# A nanobody against a DUF2293 protein, swap by swap

The starting design is a 120-residue nanobody that meets its target, a DUF2293 domain-containing protein from Mesorhizobium, with all three binding loops (CDRs) and part of its framework.

Target: MKAPTNRRRAIAKALTTLLPLAPYADIEKIRADAGRAHLHNLPPSISVWLATIAHIRHVHTDYEKLLAEGYDRDSARFFVIEQTNIVLTRWRATRLLDSDEEEE

Starting design: QLQLVESGGGLVQPGGSLRLSCEASGFDYVEILSGWYRQAPGKQRELVAYIISRSDIGYADSVKGRFTISRDNAKNTVYLQMNSLRPEDTAIYYCAKVVEDPDGEFEMYWGKGTPVTVSS

Predicted complex (target, then binder):
């Protein structure tokens, strides 16, 4: 292949914009997740954002530990919002999770 | 099993308005995104509008300023208000939702579609 697909290029650009200081290993996992077929119907920037918050939650927070202790998913997600934002801030992300109550 | 049911489609003259509704039931996973797609005969299905939160909404260029997506969480319903309809808006409109399953995998669910015809 002479050049990457337009979507792969757009995902790469969105990652650089969103996560300028994220470690390489994290970036590569998020890139792979954002490129999965289930997300191809979404704008690349949205795919990257969804993949980013899921990756951080599962890899860099207490989320899985809370689930193992018996918390339901909504509670566990709520309890790790601050932890997720700490990681996003460390990576100099251009957006953060809000605890937007409209999702209640 | 998440189920999505669209309603509100129909026949309308150019310049008219319709409001589509998408009611969700059987919801066990955390909803991440709701969207409206459309598919005209012989065309690929295309994203029309999406909503992640009140501050994170997007539209296809072809419908900006004419269509509005909104959500009523109390009713588990997502709406698409379609104003200033044109013949090129004729399509089957599909509700879609992206959810995160227990394993952290994203899944996309689709409604069966509601037809919209814009014709004189």
């Amino acid at each position: 292949m002479k050049a990457p697909t337009n979507r792969r290029r757009a995902i790469a650009k969105a990652l650089t914009t969103l996560l300028p200081l994220a470690p390489y290993a994290d970036i590569e996992k998020i890139r792979a997740d954002a490129g999965r077929a289930h997300l191809h119907n979404l704008p690349p920037s949205i795919s990257v954002w969804l993949a980013t918050i899921a990756h951080i939650r599962h890899v860099h927070t207490d989320y899985e530990k809370l689930l193992a202790e018996g918390y339901d998913r909504d509670s566990a997600r709520f309890f790790v919002i601050e932890q997720t934002n700490i990681v996003l801030t460390r990576w100099r992300a251009t957006r953060l999770l809000d605890s937007d109550e409209e999702e209640e | 099993q998440l189920q999505l049911v669209e309603s509100g489609g129909g026949l309308v003259q150019p310049g008219g308005s319709l409001r589509l509704s998408c009611e969700a039931s059987g919801f066990d996973y955390v909803e991440i995104l709701s969207g409206w797609y459309r598919q005209a005969p012989g065309k690929q299905r295309e994203l029309v509008a999406y909503i992640i939160s009140r501050s994170d909404i997007g539209y296809a260029d072809s419908v900006k300023g004419r269509f509005t997506i909104s959500r009523d969480n109390a009713k588990n319903t997502v709406y698409l208000q379609m104003n200033s309809l044109r013949p090129e808006d004729t399509a089957i409109y599909y509700c879609a939702k992206v959810v995160e399953d227990p394993d952290g995998e994203f899944e996309m669910y689709w409604g069966k579609g509601t037809p919209v015809t814009v014709s004189s």

Numbering runs sequentially along each chain, without an antibody scheme. The binder's Ile32, Leu33 and Tyr50 cover a hydrophobic patch made of the target's Leu42, Ile46 and Leu50. The framework leans on target Asn41 and Pro43, while acidic side chains in CDR2 and CDR3 pair with target arginines.

All structures and binding effects here are computed, and none has been tested experimentally. Each mutant is made from the best design so far and compared with it.

## The hydrophobic patch and its surroundings

By the model's reckoning, the Leu33→Arg mutant binds far more weakly than the starting design. In CDR1, Leu33 rests against target Leu42. With arginine, the complex cannot be placed reliably, so there are no new contacts to read. The likely trouble is the cost of burying a charge against a greasy surface. Leucine stays.

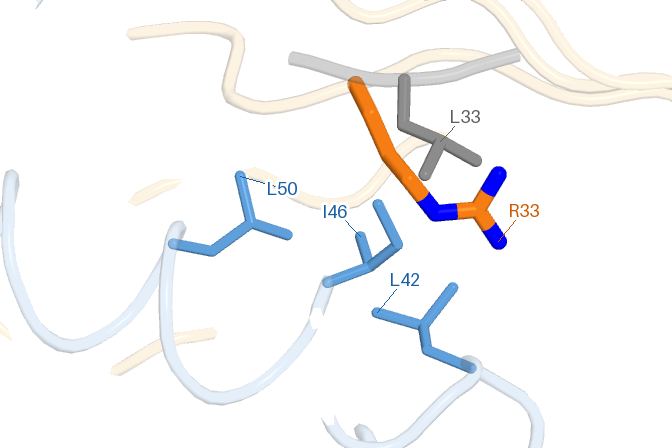
Leu33→Arg, with the old side chain in gray, the new one in orange, and target Leu42, Ile46 and Leu50 in blue. The close-ups each come from a single predicted structure, whose polar contacts are dashed; only those that persist from model to model count as bonds in the text.

Gly104→Leu goes down as neutral for predicted affinity. This CDR3 glycine only grazes target His58, whereas leucine settles against it, and binder Arg54 picks up a contact with target Asp100. The extra packing brings no evident benefit, so the swap is dropped.

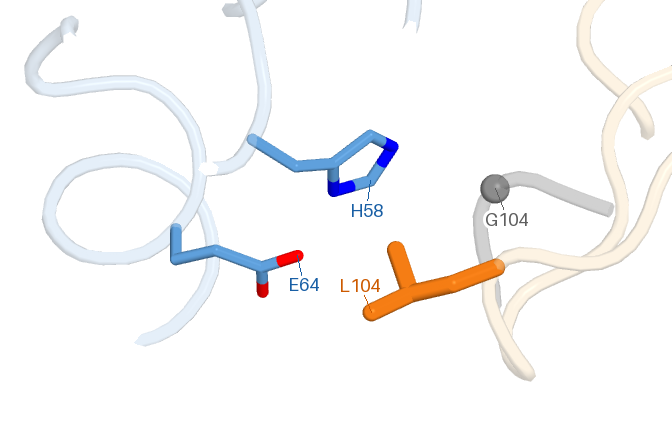
Gly104→Leu beside target His58 and Glu64.

What Asp56→Phe does, basically, is boost predicted binding. The CDR2 aspartate forms a salt bridge with target Arg95. Phenylalanine gives up that pairing but still lies against the arginine, and also reaches target Ile46 and Trp49. Covering this nonpolar surface is probably worth more than a salt bridge that competes with water. This becomes the best design so far.

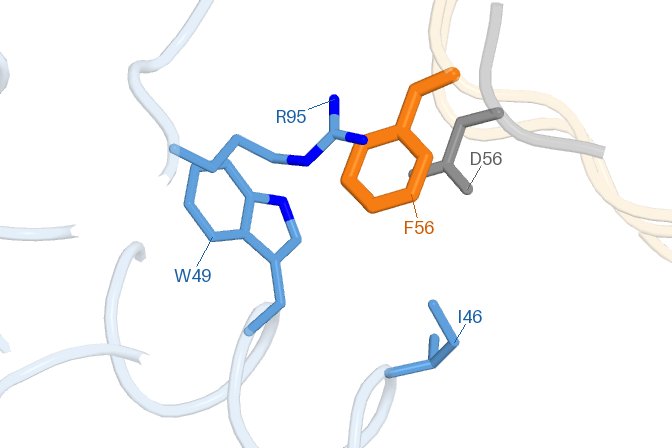
Asp56→Phe among target Ile46, Trp49 and Arg95.

Introduced together, Tyr50→Phe and Arg54→His leave modeled affinity about where it was. Either ring at binder position 50 sits on target Ile46, suggesting that the hydroxyl is dispensable. Further along CDR2, His54 trades arginine's salt bridge with target Glu103 for contact with target Glu102, while binder Glu100 gains a bridge to target Arg77. Neither swap is kept.

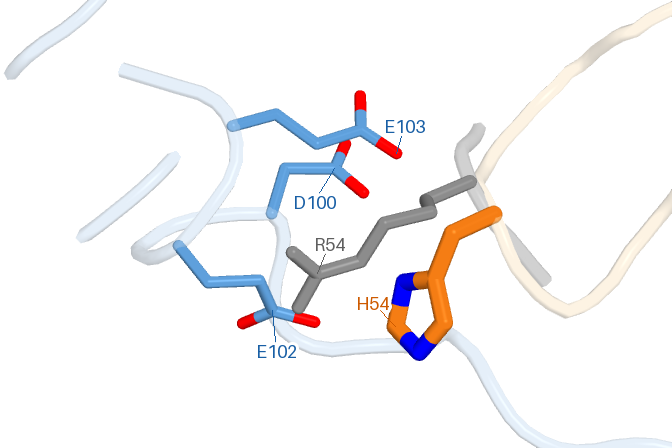
Arg54→His near target Asp100, Glu102 and Glu103.

## The CDR1 edge and the CDR3 flank

The bottom line on Asp28→Pro is that predicted binding is unaffected. At the edge of CDR1, Asp28 only brushes target Arg73, and proline makes no lasting contact. Binder Tyr29 now meets that arginine, and binder Glu100 pairs with target Arg77. There seems to be little to lose here, and Asp28 stays.

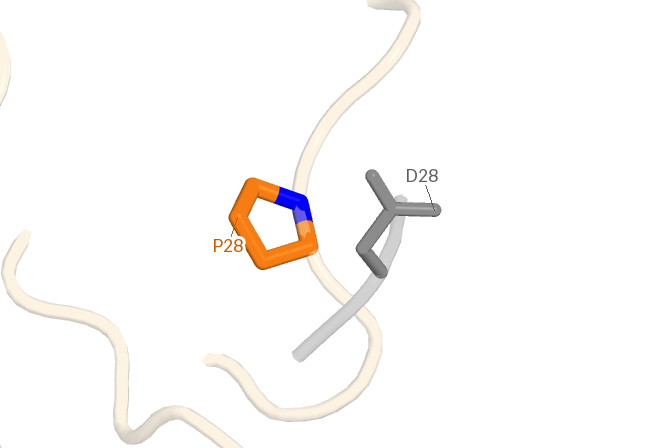
Asp28→Pro, with no target residue close enough to draw.

The model rates the mutant with Phe106→Leu and Met108→Phe a stronger binder than the best design so far. In CDR3, Leu106 keeps the backbone hydrogen bond to target His38 and the contact with target Leu50, though it covers less of the target than the old ring. Phe108 extends beyond methionine's contact with target Asn41 to reach His38 and Leu42. Binder Val98 also meets target Leu50, and binder Asp28 forms a salt bridge with target Arg73. Redistributing bulk may help the loop seat itself, and both swaps carry forward.

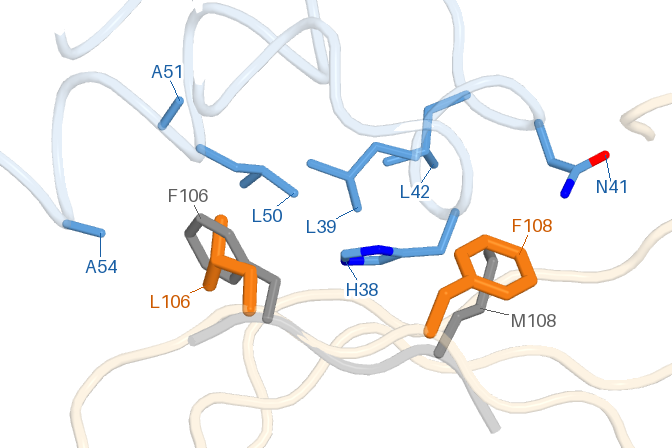
Phe106→Leu and Met108→Phe with target residues including His38, Asn41, Leu42 and Leu50.

The computed verdict on Asp28→His with Glu107→Met is neutral. His28 lets go of the salt bridge to target Arg73, while CDR3 position 107 only skims target His38 with either side chain. Binder Val98 adds a contact with target Leu42. The bridge looks expendable, but neither swap is adopted.

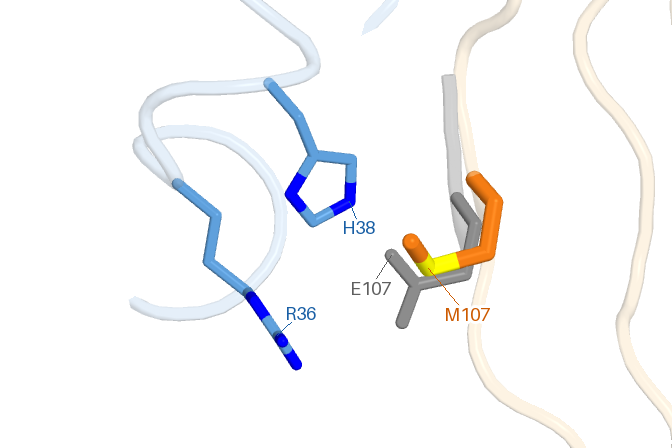
Glu107→Met near target Arg36 and His38.

## CDR2 and the target's acidic tail

The effect of Asp28→Ser with Ser53→Asn is to reduce predicted binding. Ser28 loses the salt bridge to target Arg73. In CDR2, Asn53 keeps serine's contact with target Glu101 and adds hydrogen bonds to that residue's backbone and to target Glu102. The contacts don't readily explain the decline, since the previous mutant loses the same bridge harmlessly. The pair is set aside.

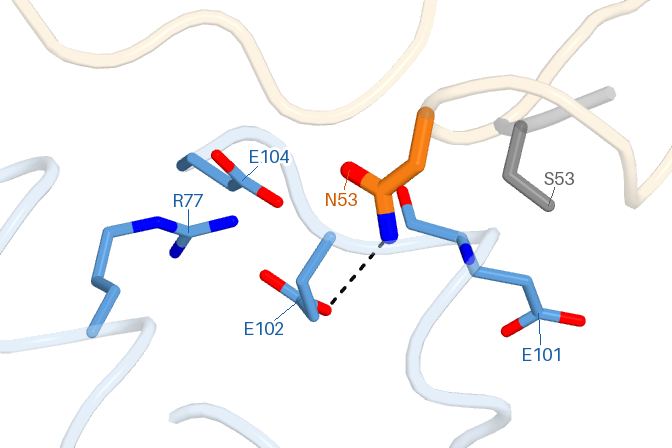
Ser53→Asn with target Arg77, Glu101, Glu102 and Glu104.

With Ser53→Thr and Phe108→Met in place, modeled affinity is conserved. Threonine touches target Glu101 just as serine does. Methionine holds on to target Asn41 but loses the ring's reach to His38 and Leu42, and binder Asp28's salt bridge goes too. These contacts appear to matter little, and the best design so far is unchanged.

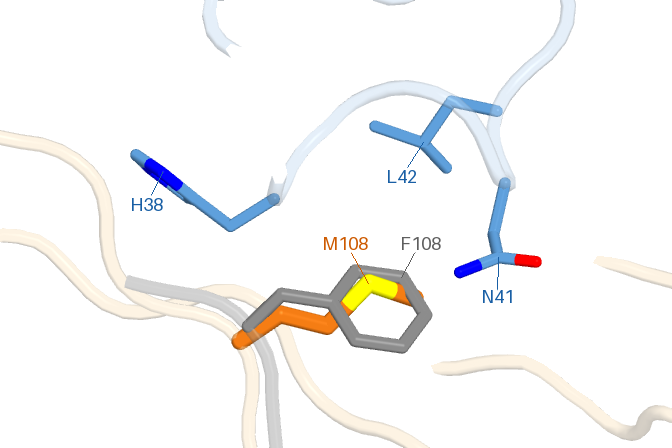
Phe108→Met beside target His38, Asn41 and Leu42.

The upshot of Ile52→Lys with Ser55→Arg is far poorer predicted binding. The charges look well matched: Lys52 forms salt bridges with target Glu101 and Glu102, and Arg55 pairs with target Asp98, which serine hardly reaches. But Ile52 lies on target Ile46 and Leu50, and lysine retains only the latter, while binder Leu33 comes off target Leu42. Salt bridges to the tail probably cannot repay disruption of the hydrophobic patch. Both swaps are discarded.

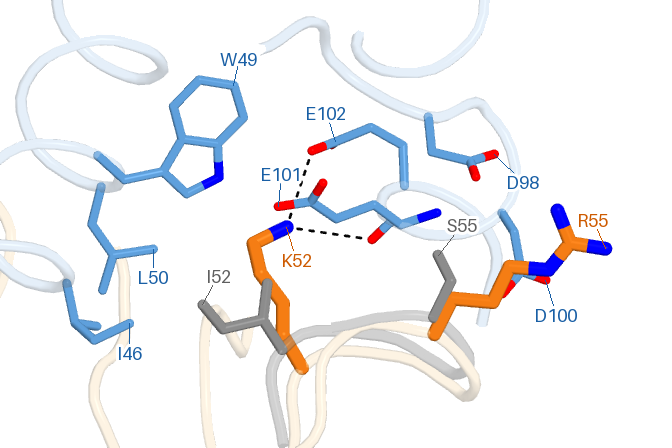
Ile52→Lys and Ser55→Arg with target residues including Ile46, Leu50, Asp98, Glu101 and Glu102.

## CDR3 and CDR1 along the target's helices

As the model sees it, Pro102→Asp with Glu107→Tyr makes a stronger binder. In CDR3, Pro102 scarcely meets target Arg73. Aspartate forms a salt bridge with it, rests against target Leu67 and makes a backbone hydrogen bond to target His58. Binder Glu100 also settles against target Ala54. Tyr107 remains at the fringe near target His38, so the contacts point toward Asp102, although no mutant tests it alone. Both swaps join the best design so far.

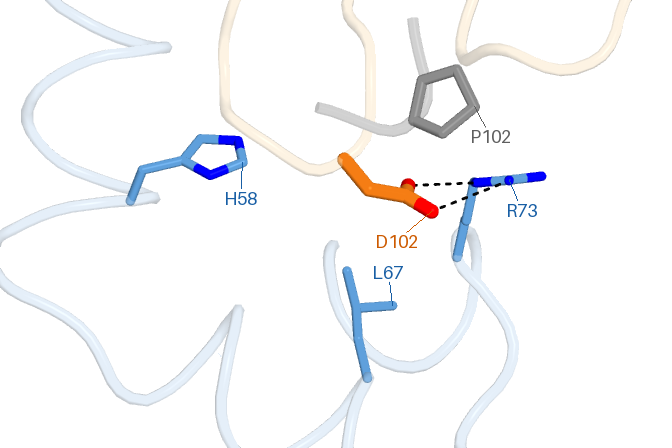
Pro102→Asp with target His58, Leu67 and Arg73.

Val30→Thr with Ile32→Val registers as neutral in the predictions. In CDR1, threonine keeps valine's contact with target Arg77 but not Arg73, and the shorter Val32 still reaches target Leu50. Binder Arg54 gains a salt bridge with target Glu103. Modest changes seem tolerated here, though neither is retained.

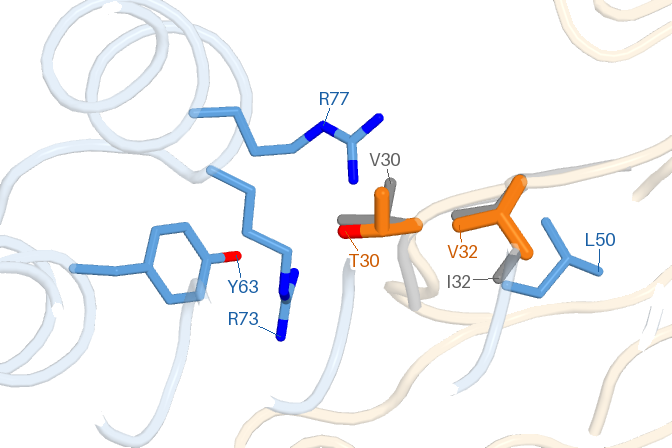
Val30→Thr and Ile32→Val near target Leu50, Tyr63, Arg73 and Arg77.

On its own, Phe108→Met essentially leaves predicted binding as it was. Both side chains touch target Asn41 and Leu42 in this setting, and binder Ile52 and Ser53 add contacts with the tail. Since methionine serves equally well, the earlier gain from changing positions 106 and 108 may owe more to Leu106. Phe108 stays.

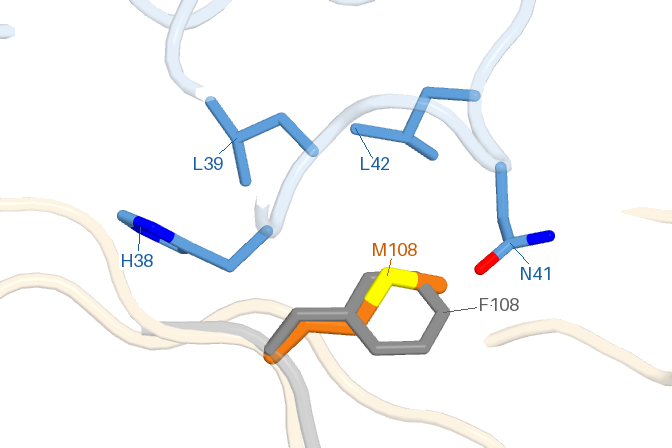
Phe108→Met with target His38, Leu39, Asn41 and Leu42.

## Aromatic rings around target Ile46

Built into the binder, Ser53→His and Phe56→Ile compromise modeled affinity. His53 stays against target Glu101 and adds a hydrogen bond to its backbone. Ile56 also touches that glutamate, but abandons the ring's seat on target Ile46, Trp49 and Arg95. Losing that seat is the likelier cause, given phenylalanine's earlier benefit, though histidine may contribute. Neither swap is kept.

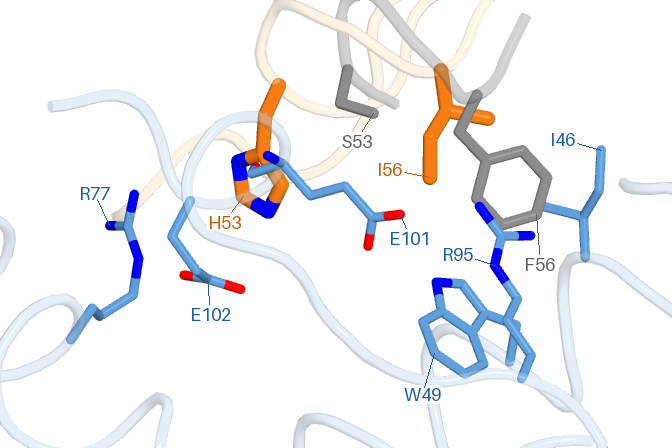
Phe56→Ile and Ser53→His with target residues including Ile46, Trp49, Arg95 and Glu101.

The net result of Val30→Glu with Leu33→Phe is little change in expected binding. Phe33 keeps leucine's contacts with target Leu42 and Leu50 and adds Ile46. Glu30 still touches target Arg77 but sits near the like charge of target Asp74. Binder Glu100 pairs with target Arg77, while binder Asp102 loses target His58 and Leu67. Gains and losses may cancel, and the pair is left behind.

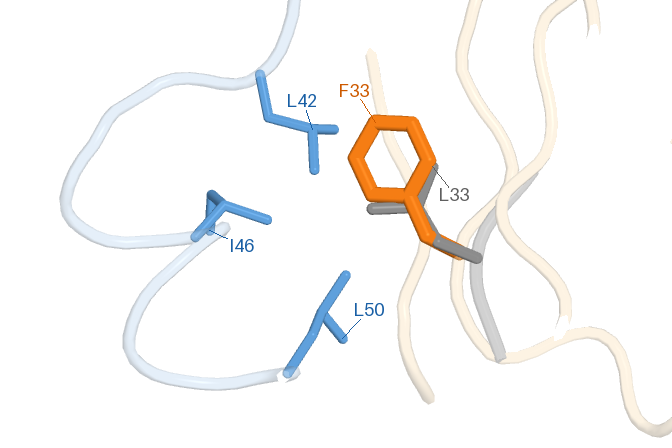
Leu33→Phe against target Leu42, Ile46 and Leu50.

By the model's estimate, the mutant with Tyr50→Arg and Tyr107→Leu binds more weakly than the best design so far. Arg50 still lies on target Ile46, but brings a charge to a nonpolar spot, and position 107 stays marginal. Binder Asp102 loses target His58 and Leu67, and binder Glu100 leaves target Ala54. New polar contacts from binder Ser53 and Glu100 apparently don't compensate. Either swap could be responsible, and both tyrosines stay.

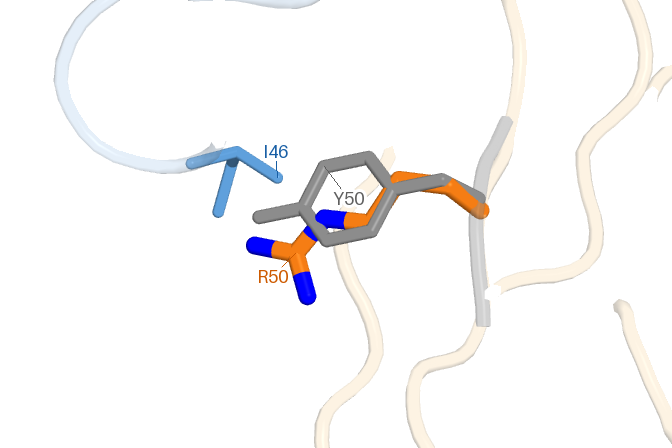
Tyr50→Arg beside target Ile46.

## Aspartates at the rim

Asp28→Ala with Asp103→Gly is classed as neutral for computed affinity. Binder position 28 now hydrogen-bonds to target Arg73 through its backbone, which alanine can do equally well. CDR3 position 103 only grazes target His58 and Glu64 either way. Neither acidic side chain seems necessary, but the swaps are not carried forward.

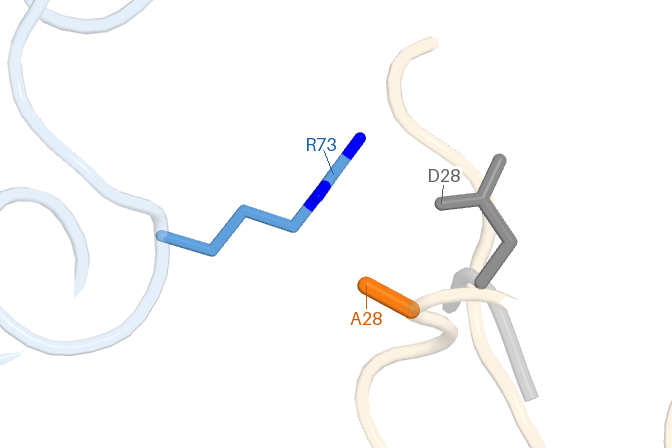
Asp28→Ala beside target Arg73.

## The whole interface

The best design overall carries Asp56→Phe, Pro102→Asp, Phe106→Leu, Glu107→Tyr and Met108→Phe. It is predicted to bind far better than the start, with a confidently modeled interface.

Final design: QLQLVESGGGLVQPGGSLRLSCEASGFDYVEILSGWYRQAPGKQRELVAYIISRSFIGYADSVKGRFTISRDNAKNTVYLQMNSLRPEDTAIYYCAKVVEDDDGELYFYWGKGTPVTVSS

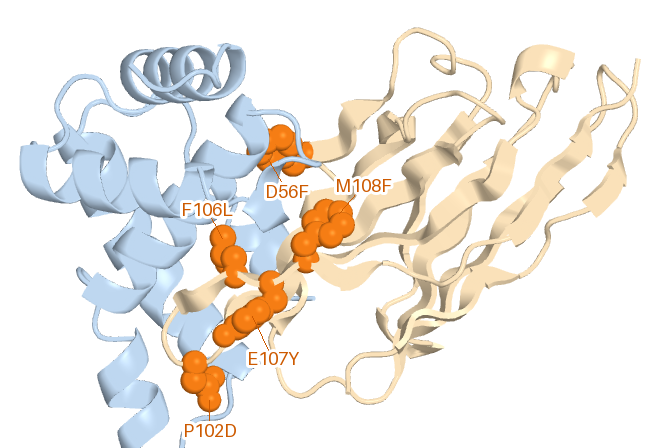
The final complex, with the target in pale blue, the binder in pale orange and side chains that differ from the start as orange spheres.

Above all, the predictions favor nonpolar cover for the target's Leu42, Ile46, Trp49 and Leu50. On the binder, that means leucine or phenylalanine at 33, an aromatic ring at 50, isoleucine at 52 and phenylalanine at 56. Leucine suits 106, alongside either phenylalanine or methionine at 108, while framework Tyr37 and Trp110 hold target Asn41.

Around that core, the favored design sets acidic CDR3 residues against target arginines: Glu100 with Arg57, Asp102 with Arg73 and Glu105 with Arg36. Binder positions 28, 103, 104 and 107 appear more forgiving.

The predictions argue against positive charge on the hydrophobic patch, since every mutant with arginine or lysine at binder position 33, 50 or 52 fares worse. They also favor keeping position 53 small, though that evidence comes only from paired swaps. Extra polar contacts with the target's acidic tail bring no predicted gain in these mutants, and look like a poor trade for hydrophobic packing.